# Editing a minibinder against a clostridial DUF951 protein

The starting design was a helical minibinder of 74 residues that could not be placed reliably on its target, a DUF951 domain-containing protein from Clostridia. All structures and binding effects described here were computed, not measured.

Target sequence: MSRIVRFSAGDILELKKTHPCGTSRFSVLRTGSTVRIICLGCGRDMTLEREKLERAIKKVTPVSHGEDENEPSGDKKDRKDGEI

Starting binder sequence: SGNPNINEIYYYLWYIEFMSKEEAIRLIRRAAQEQFSEEAGEWAARMARRVAEEGGEEAEREFRREFERRFAPQ

Computed backbone of the complex, before any changes:
Amino acid sequence: MSRIVRFSAGDILELKKTHPCGTSRFSVLRTGSTVRIICLGCGRDMTLEREKLERAIKKVTPVSHGEDENEPSGDKKDRKDGEI
Amino acid sequence: SGNPNINEIYYYLWYIEFMSKEEAIRLIRRAAQEQFSEEAGEWAARMARRVAEEGGEEAEREFRREFERRFAPQ
């Protein structure tokens, strides 16, 4: 049974399983039906299926909560991009 | 330089729960075959399938130990 875990680009994910480089922390680069993340220990990026990644997440640390002066990821509510 | 990319094999082993099992096994086989030998590729594919079935850090650690013992001796 998978759990729904919220996260957005810019967030830091701690996974239950340590990456071979020795760290468990990853930065989210892009979200969607697949998620691109980058390992903060070695810089390797990877694209994973969202549902499988969600099952492996131990903790989400929101990083750019107040920096959405631009577009938040994804949802469009409307396209105000002149945002900035 | 073609240092034996044993780390690449271990990276794909780490990924096996995040992607299609068959795709992960194919990548592991290819990496082991290209860096070591056809026999290494066949062994790695068989053992990666077992890691996918058993899961857990112990299974991955056993894979690493045995792979190095058989194909990457010091």

Each candidate was built from the running best, initially the starting design, and its edits were carried forward only if predicted binding improved.

## 1. Tyr11→His + Met19→Ile

Binder Tyr11 lay in the first helix and Met19 in the following loop, neither with assignable contacts. With both edits in place, the binder was predicted to outperform the starting design, and it became the running best.

His11 hydrogen-bonded to target His19 and Arg44 and packed against both and Met46, while Ile19 only grazed target Thr47 and Lys52. The pair apparently helped settle the binder into a defined position, though their contributions could not be separated.

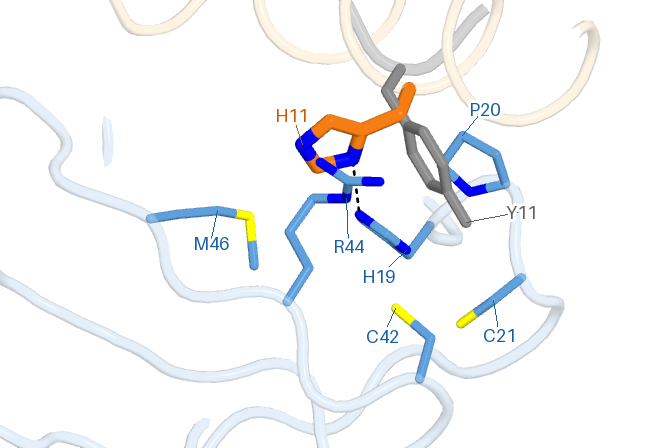
Tyr11→His near target His19, Arg44 and Met46, with the old side chain gray, the new one orange and target residues blue. Here and below, any dashes link polar atoms that lie close in one sampled model; some don't hold up in repeat predictions, and the text doesn't count them.

## 2. Glu62→Arg

Glu62, in the binder's fourth helix, made no lasting target contact. Predicted binding strength for this variant seemed level with the running best. Arg62 found no partner either, which probably explained why reversing the charge mattered so little.

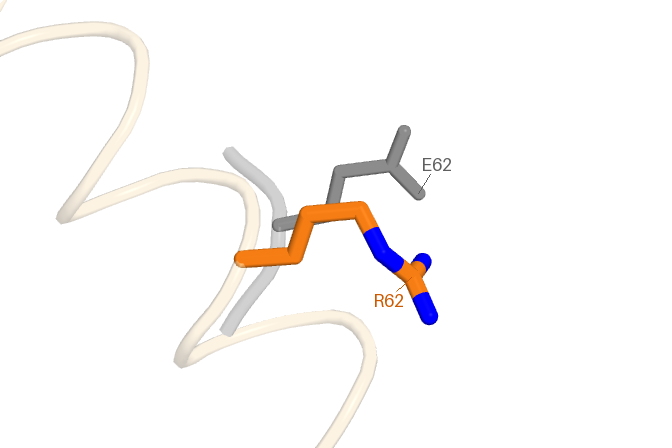
Glu62→Arg, with no target residue near enough to draw.

## 3. Gln74→Arg

Gln74 ended the binder chain and had no regular partner on the target. Given this edit, the binder was expected to bind no differently. Arg74 also stayed unengaged, so the added charge presumably had nothing to pair with.

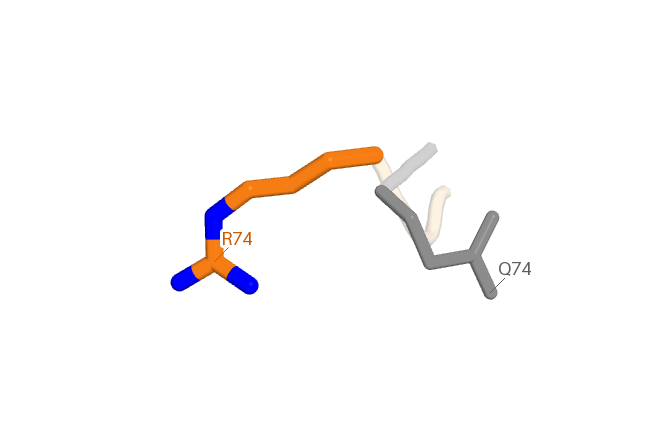
Gln74→Arg, with no target residue within drawing range.

## 4. Asn3→Pro + His11→Tyr

Binder Asn3 sat in the opening loop, off the interface, while His11 hydrogen-bonded to target His19 and Arg44 and touched Met46. When these edits were applied, computed binding stayed about flat.

Pro3 made no steady contact. Tyr11 lacked the hydrogen bonds but rested against target His19, Pro20 and Arg44. Binder Ile19 gained packing with target Leu48, while binder Tyr10 left target Pro20. Tolerance of the restored tyrosine suggested that Ile19 had mattered in the first candidate.

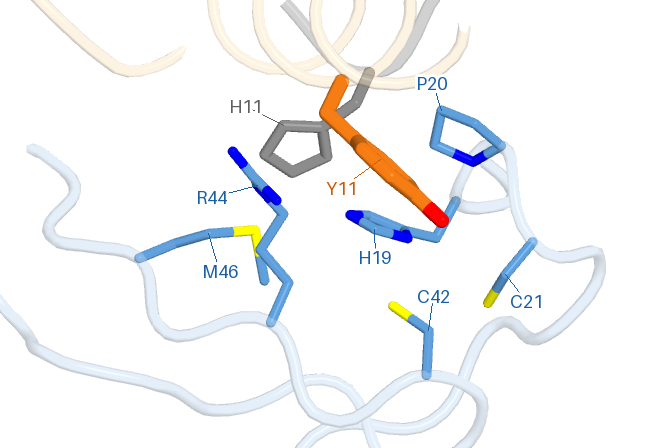
His11→Tyr beside target His19, Pro20, Arg44 and Met46.

## 5. His11→Phe + Glu60→Met

Binder His11 hydrogen-bonded to target His19 and Arg44, and Glu60, in the binder's fourth helix, formed a salt bridge with target Lys17. In this binder, the edits reduced predicted binding.

The variant had no reliable placement. Neither new side chain could reproduce the old polar contacts. Since tyrosine had been tolerated at position 11, the lost salt bridge was a plausible cause, although phenylalanine could have contributed.

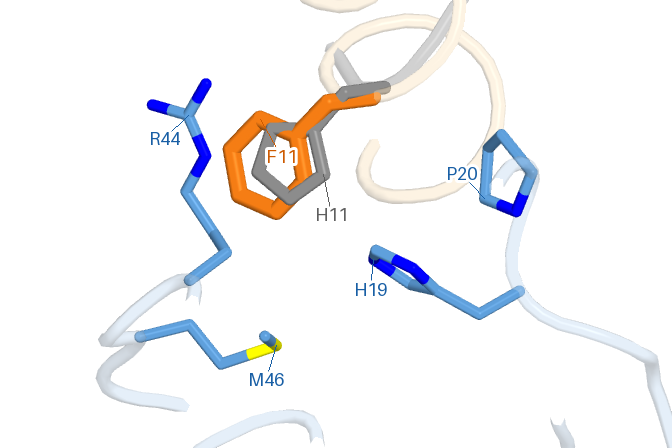
His11→Phe with target His19, Pro20, Arg44 and Met46.

## 6. Asn7→Met + Ser20→Asp

Neither Asn7, in the binder's first helix, nor Ser20, in the loop after it, touched the target consistently. For modelled binding, the edits were beneficial, and both were carried forward.

Met7 packed against target Pro20, and Asp20 brushed target Glu49 and Lys52. A flexible nonpolar side chain suits a proline ring, and an acid may benefit from a nearby lysine, so either edit could have helped.

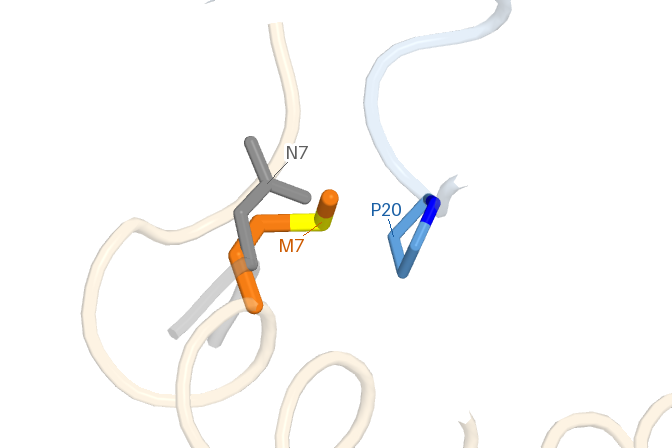
Asn7→Met next to target Pro20.

## 7. His11→Met + Trp14→Tyr

Binder His11 hydrogen-bonded to target His19 and Arg44. One helical turn along, Trp14 nestled among target Leu15, Lys17, His19, Pro20, Phe26 and Met46, with backbone-involving hydrogen bonds to Lys17 and Thr18. With these edits in place, the binder was predicted to fall far short of the running best.

No dependable arrangement emerged. Removing one ring and shrinking its neighbour probably stripped too much support from this face of the helix.

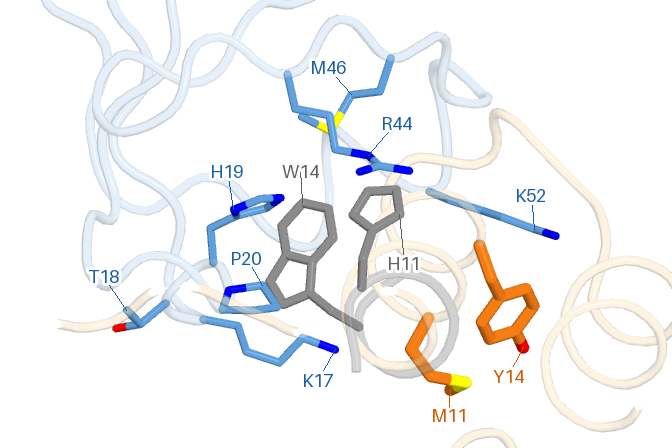
His11→Met + Trp14→Tyr laid onto the earlier design's pose, near target Lys17, His19, Pro20, Arg44 and Met46.

## 8. Glu17→Asp + Phe18→Leu

In the loop after the binder's first helix, Glu17 formed a salt bridge with target Lys17. Binder Phe18 lay against target Leu48, Lys52, Leu53 and Ala56, its backbone bonded to that of Glu49. Predicted binding strength seemed lower than for the running best.

The salt bridge and backbone bond survived, but Leu18 packed only against target Leu48, and binder Ile19 lost its backbone hydrogen bond to target Lys52. Despite some new packing elsewhere, the smaller leucine probably left this largely nonpolar patch underfilled.

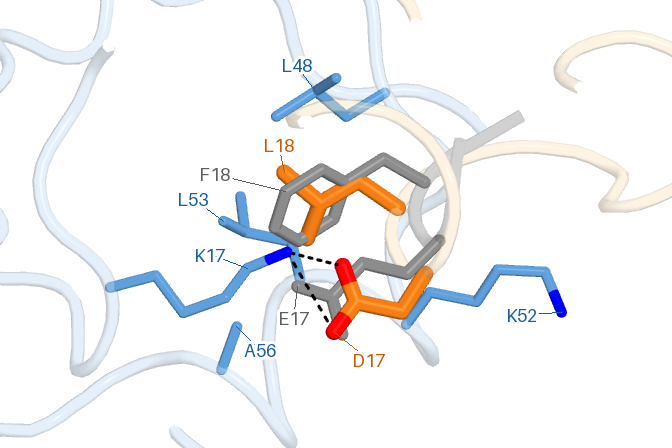
Glu17→Asp + Phe18→Leu with target Lys17, Leu48, Lys52, Leu53 and Ala56.

## 9. Met7→Asn + Trp14→Tyr

Binder Met7 rested on target Pro20, while Trp14 occupied the site lined by target Leu15, Phe26 and Met46. When the edits were applied, computed binding went down.

Asn7 merely skimmed target Arg44. Tyr14 kept much of the tryptophan's packing but lost target Met46 and the hydrogen bond to Thr18. Binder His11 and Ile19 also lost hydrogen bonds to target Arg44 and Lys52, respectively. Reduced nonpolar coverage at either edited position could have explained the decline.

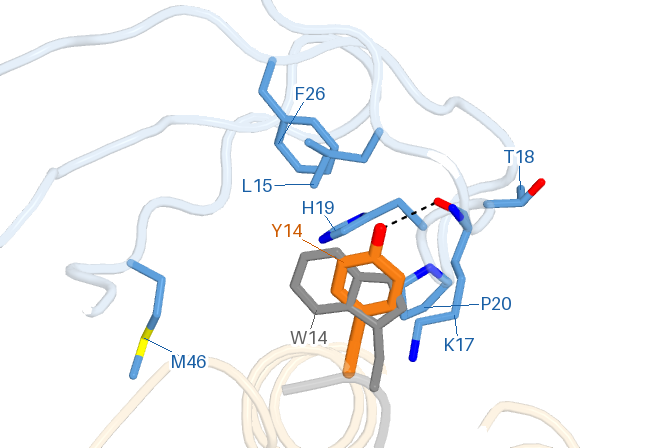
Trp14→Tyr among target Leu15, Lys17, Thr18, His19, Pro20, Phe26 and Met46.

## 10. Met7→Phe + Glu17→Lys

Binder Met7 covered target Pro20, and Glu17 paired with target Lys17. In this binder, the edits did not appreciably alter predicted binding.

Phe7 made only glancing contact with the proline. The new lysine lay against target Lys17 despite their like charges, while binder Trp14 and Glu57 lost contact with that residue and binder Tyr15 gained packing with target Thr47. The salt bridge from position 17 appeared dispensable, though the contacts did not explain why these losses cost so little.

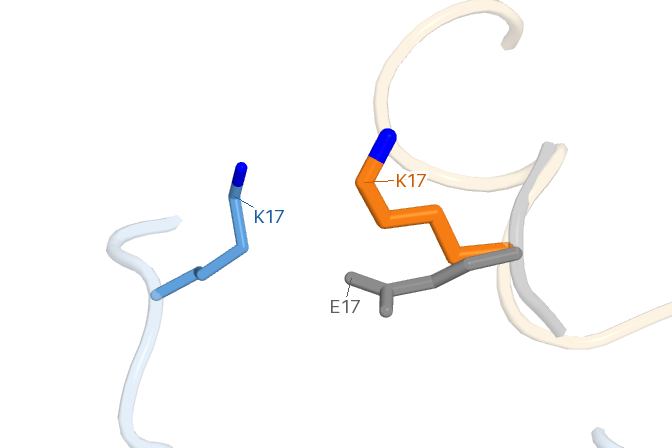
Glu17→Lys beside target Lys17.

## 11. Ile6→Leu + His11→Tyr

Ile6, early in the binder's first helix, had no persistent target contact, whereas His11 hydrogen-bonded to target His19 and Arg44. With both edits in place, the binder was predicted to match the running best.

Leu6 remained unengaged, and Tyr11 again leaned on target His19, Pro20 and Arg44. Packing by the larger ring may have offset the missing hydrogen bonds.

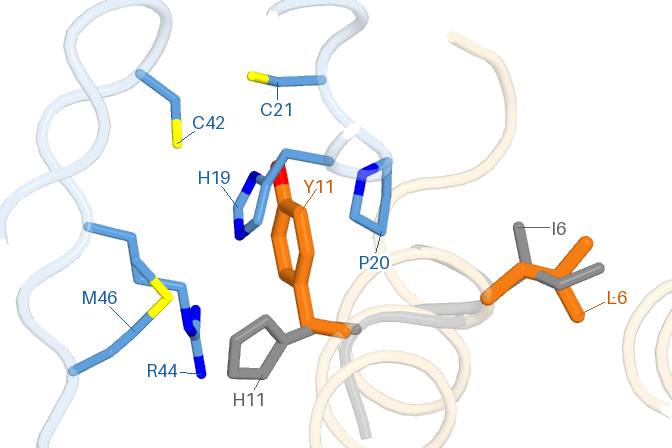
Ile6→Leu + His11→Tyr with target His19, Pro20, Arg44 and Met46.

## 12. Trp14→Ser + Phe18→Met

Binder Trp14 filled the site around target Leu15 and Phe26, and Phe18 covered target Leu48, Lys52, Leu53 and Ala56. Modelled binding strength seemed lower than for the running best.

Ser14 retained only a backbone hydrogen bond to target Lys17, and Met18 reached just target Leu48 and Ala56. The binder shifted, its His11 moving from target Arg44 to Phe26 and Cys39. The large aromatic side chains had probably helped hold it in register.

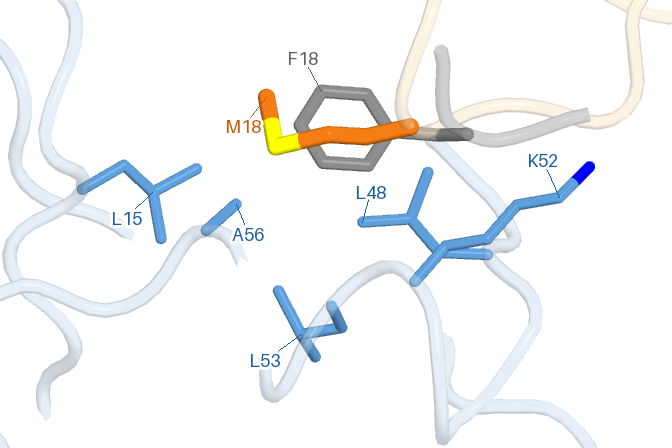
Phe18→Met near target Leu15, Leu48, Lys52, Leu53 and Ala56.

## 13. Glu8→Trp + His11→Tyr

From the binder's first helix, Glu8 formed a salt bridge with target Arg44, and His11 hydrogen-bonded to that arginine and target His19. Given these edits, the binder was expected to bind far worse.

Its position on the target became uncertain. Because Tyr11 had been tolerated in other candidates, suspicion fell on Trp8, which replaced a complementary charge with a bulky neutral ring.

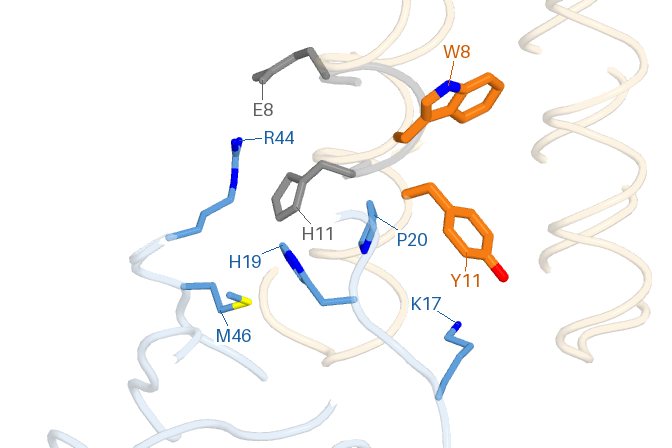
Glu8→Trp + His11→Tyr laid onto the earlier design's pose, with target Lys17, His19, Pro20, Arg44 and Met46.

## 14. Lys21→Pro + Ile28→Thr

Lys21 and Ile28 belonged to the binder's second helix, and neither steadily touched the target. When the edits were applied, computed binding went up, making this the running best.

Pro21 lightly touched target Lys52, Thr28 stayed off the interface, and binder Glu60 lost packing against target Lys17. These contacts did not explain the gain. Proline may have stiffened the start of the helix, or removing a positive charge near target Lys52 may have helped.

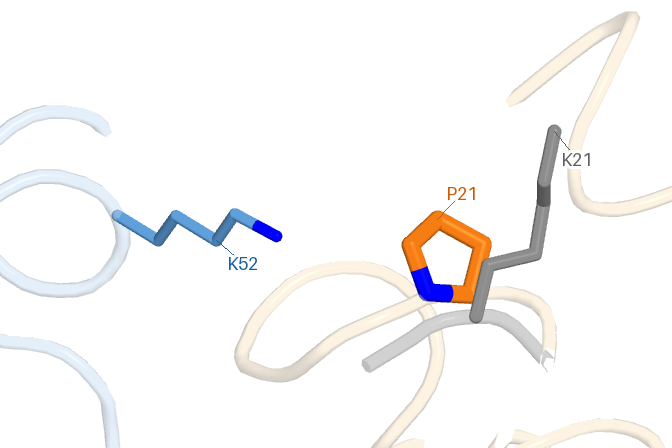
Lys21→Pro near target Lys52.

## 15. Phe18→Met + Glu60→Pro

Binder Phe18 sat against target Leu48, Lys52, Leu53 and Ala56, while Glu60 formed a salt bridge with target Lys17. In this binder, the edits sharply reduced predicted binding.

The variant could not be positioned with confidence. Proline removes the charge and tends to disrupt helices, which may have compounded the loss of the aromatic ring at position 18.

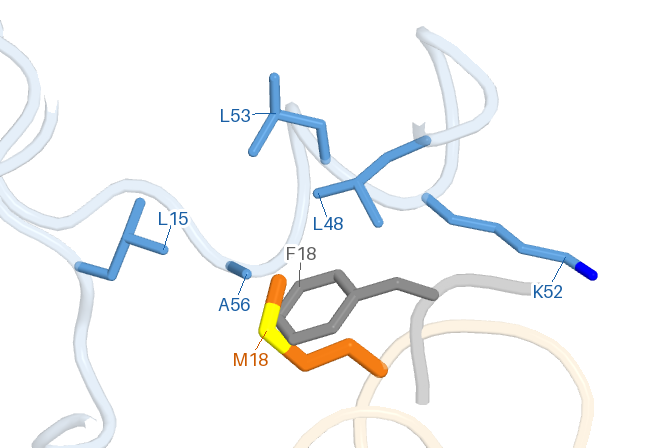
Phe18→Met with target Leu15, Leu48, Lys52, Leu53 and Ala56.

## 16. Glu17→Tyr + Phe18→Tyr

Binder Glu17 packed and paired with target Lys17, and Phe18 occupied the patch around target Leu48 and Leu53. For modelled binding, the edits were detrimental.

Tyr17 kept the packing without the salt bridge. Tyr18 touched target Leu15, Leu48 and Ala56 but not Lys52 or Leu53. Binder Trp14 lost its hydrogen bond to target Lys17, and binder Glu57 disengaged from target Lys17 and Thr18. The added hydroxyl at position 18 may have suited the nonpolar patch poorly, though Tyr17 could also have disturbed its neighbours.

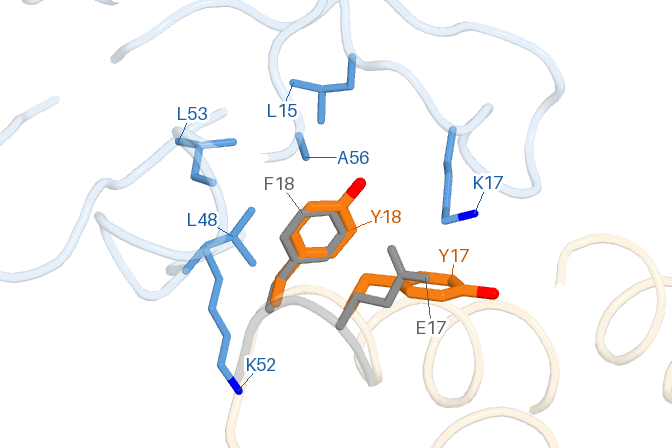
Glu17→Tyr + Phe18→Tyr among target Leu15, Lys17, Leu48, Lys52, Leu53 and Ala56.

## 17. Glu8→Phe + Ile19→Met

Binder Glu8 paired with target Arg44, and Ile19 made a backbone hydrogen bond to target Lys52. With these edits in place, the binder was predicted to underperform the running best by a wide margin.

Phe8 lay against the arginine and Met19 kept the backbone bond, but binder His11 lost target Met46, and binder Glu57 lost target Lys17 and Thr18. Aromatic packing seemed a poor substitute for the salt bridge, although restoring methionine may also have hurt.

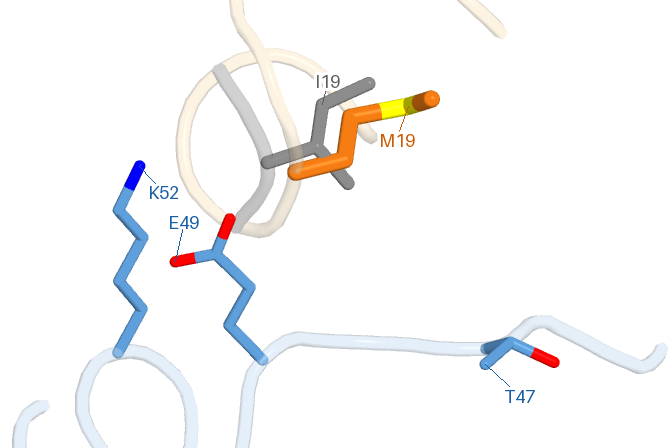
Ile19→Met beside target Thr47, Glu49 and Lys52.

## 18. Tyr15→Met

Tyr15, late in the binder's first helix, packed against target Met46 and Leu48 and hydrogen-bonded to the backbone of Thr47. Predicted binding strength seemed far higher than for the running best, and the edit was kept.

Met15 itself packed only against target Leu48. However, binder Trp14 gained packing with target Thr18, and binder Phe18 with target Lys17, while binder His11 lost its hydrogen bond to target Arg44. The slimmer, flexible side chain probably let the neighbouring aromatic rings seat better, outweighing the contacts given up.

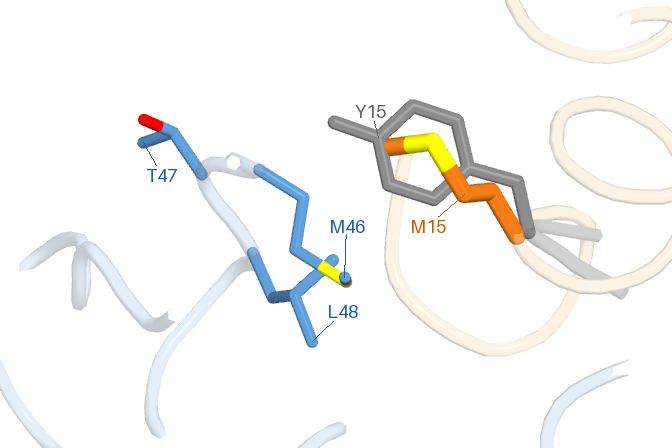
Tyr15→Met with target Met46, Thr47 and Leu48.

## 19. Met7→Leu + Ile19→Thr

Binder Met7 lay against target Pro20 and Cys21, while Ile19 touched target Leu48 and made a backbone hydrogen bond to Lys52. Given these edits, the binder was expected to bind much worse.

Leu7 scarcely reached the proline. Thr19 kept the backbone bond but lost the packing, and binder Asp20 lost its backbone hydrogen bond to target Glu49. Leucine's shorter reach and threonine's smaller, more polar side chain may both have loosened the interface.

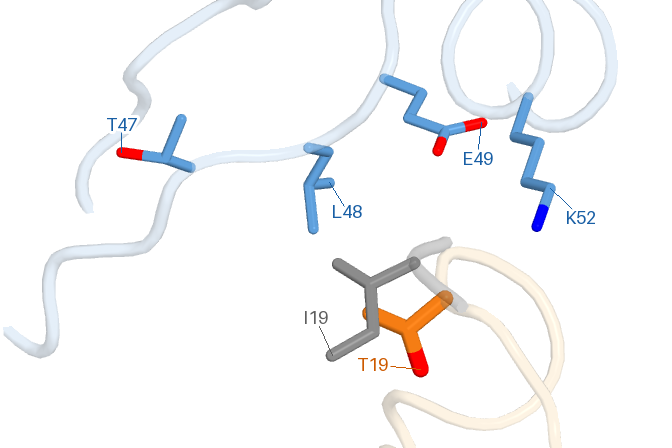
Ile19→Thr near target Thr47, Leu48, Glu49 and Lys52.

## The resulting design and what the target favors

Candidate 18 was the best overall, with a confidently modelled interface and far better predicted binding than the start. It carried Asn7→Met + Tyr11→His + Tyr15→Met + Met19→Ile + Ser20→Asp + Lys21→Pro + Ile28→Thr.

Final binder sequence: SGNPNIMEIYHYLWMIEFIDPEEAIRLTRRAAQEQFSEEAGEWAARMARRVAEEGGEEAEREFRREFERRFAPQ

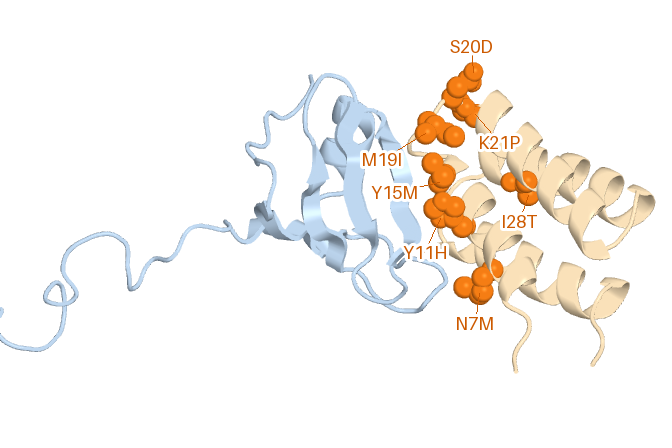
The whole final complex, with the target pale blue, the binder pale orange and side chains that differ from the start as orange spheres.

The predictions favored an interface built on the binder's first helix and following loop. At its centre were tryptophan at position 14, among target Leu15, Pro20, Phe26 and Met46, and phenylalanine at 18, against target Leu48, Leu53 and Ala56. Flexible methionine at 15 gave the only gain traceable to a single edit. Methionine at 7 and isoleucine at 19 supplied flanking nonpolar contacts, while binder Asp20, Pro21 and Thr28 were supported only as members of pairs.

Around that core, the predictions favored acids at binder positions 8 and 60, facing target Arg44 and Lys17, respectively. Binder position 11 accepted histidine or tyrosine, position 17 tolerated a charge reversal in one pairing, and arginine at 62 or 74 offered no benefit.

Although the evidence came from combined edits, the predictions argued against smaller side chains at 14 or 18, tyrosine at 18, bulky aromatics at 8, losing the acid at 60, and trimming the nonpolar contacts at 7 and 19 together.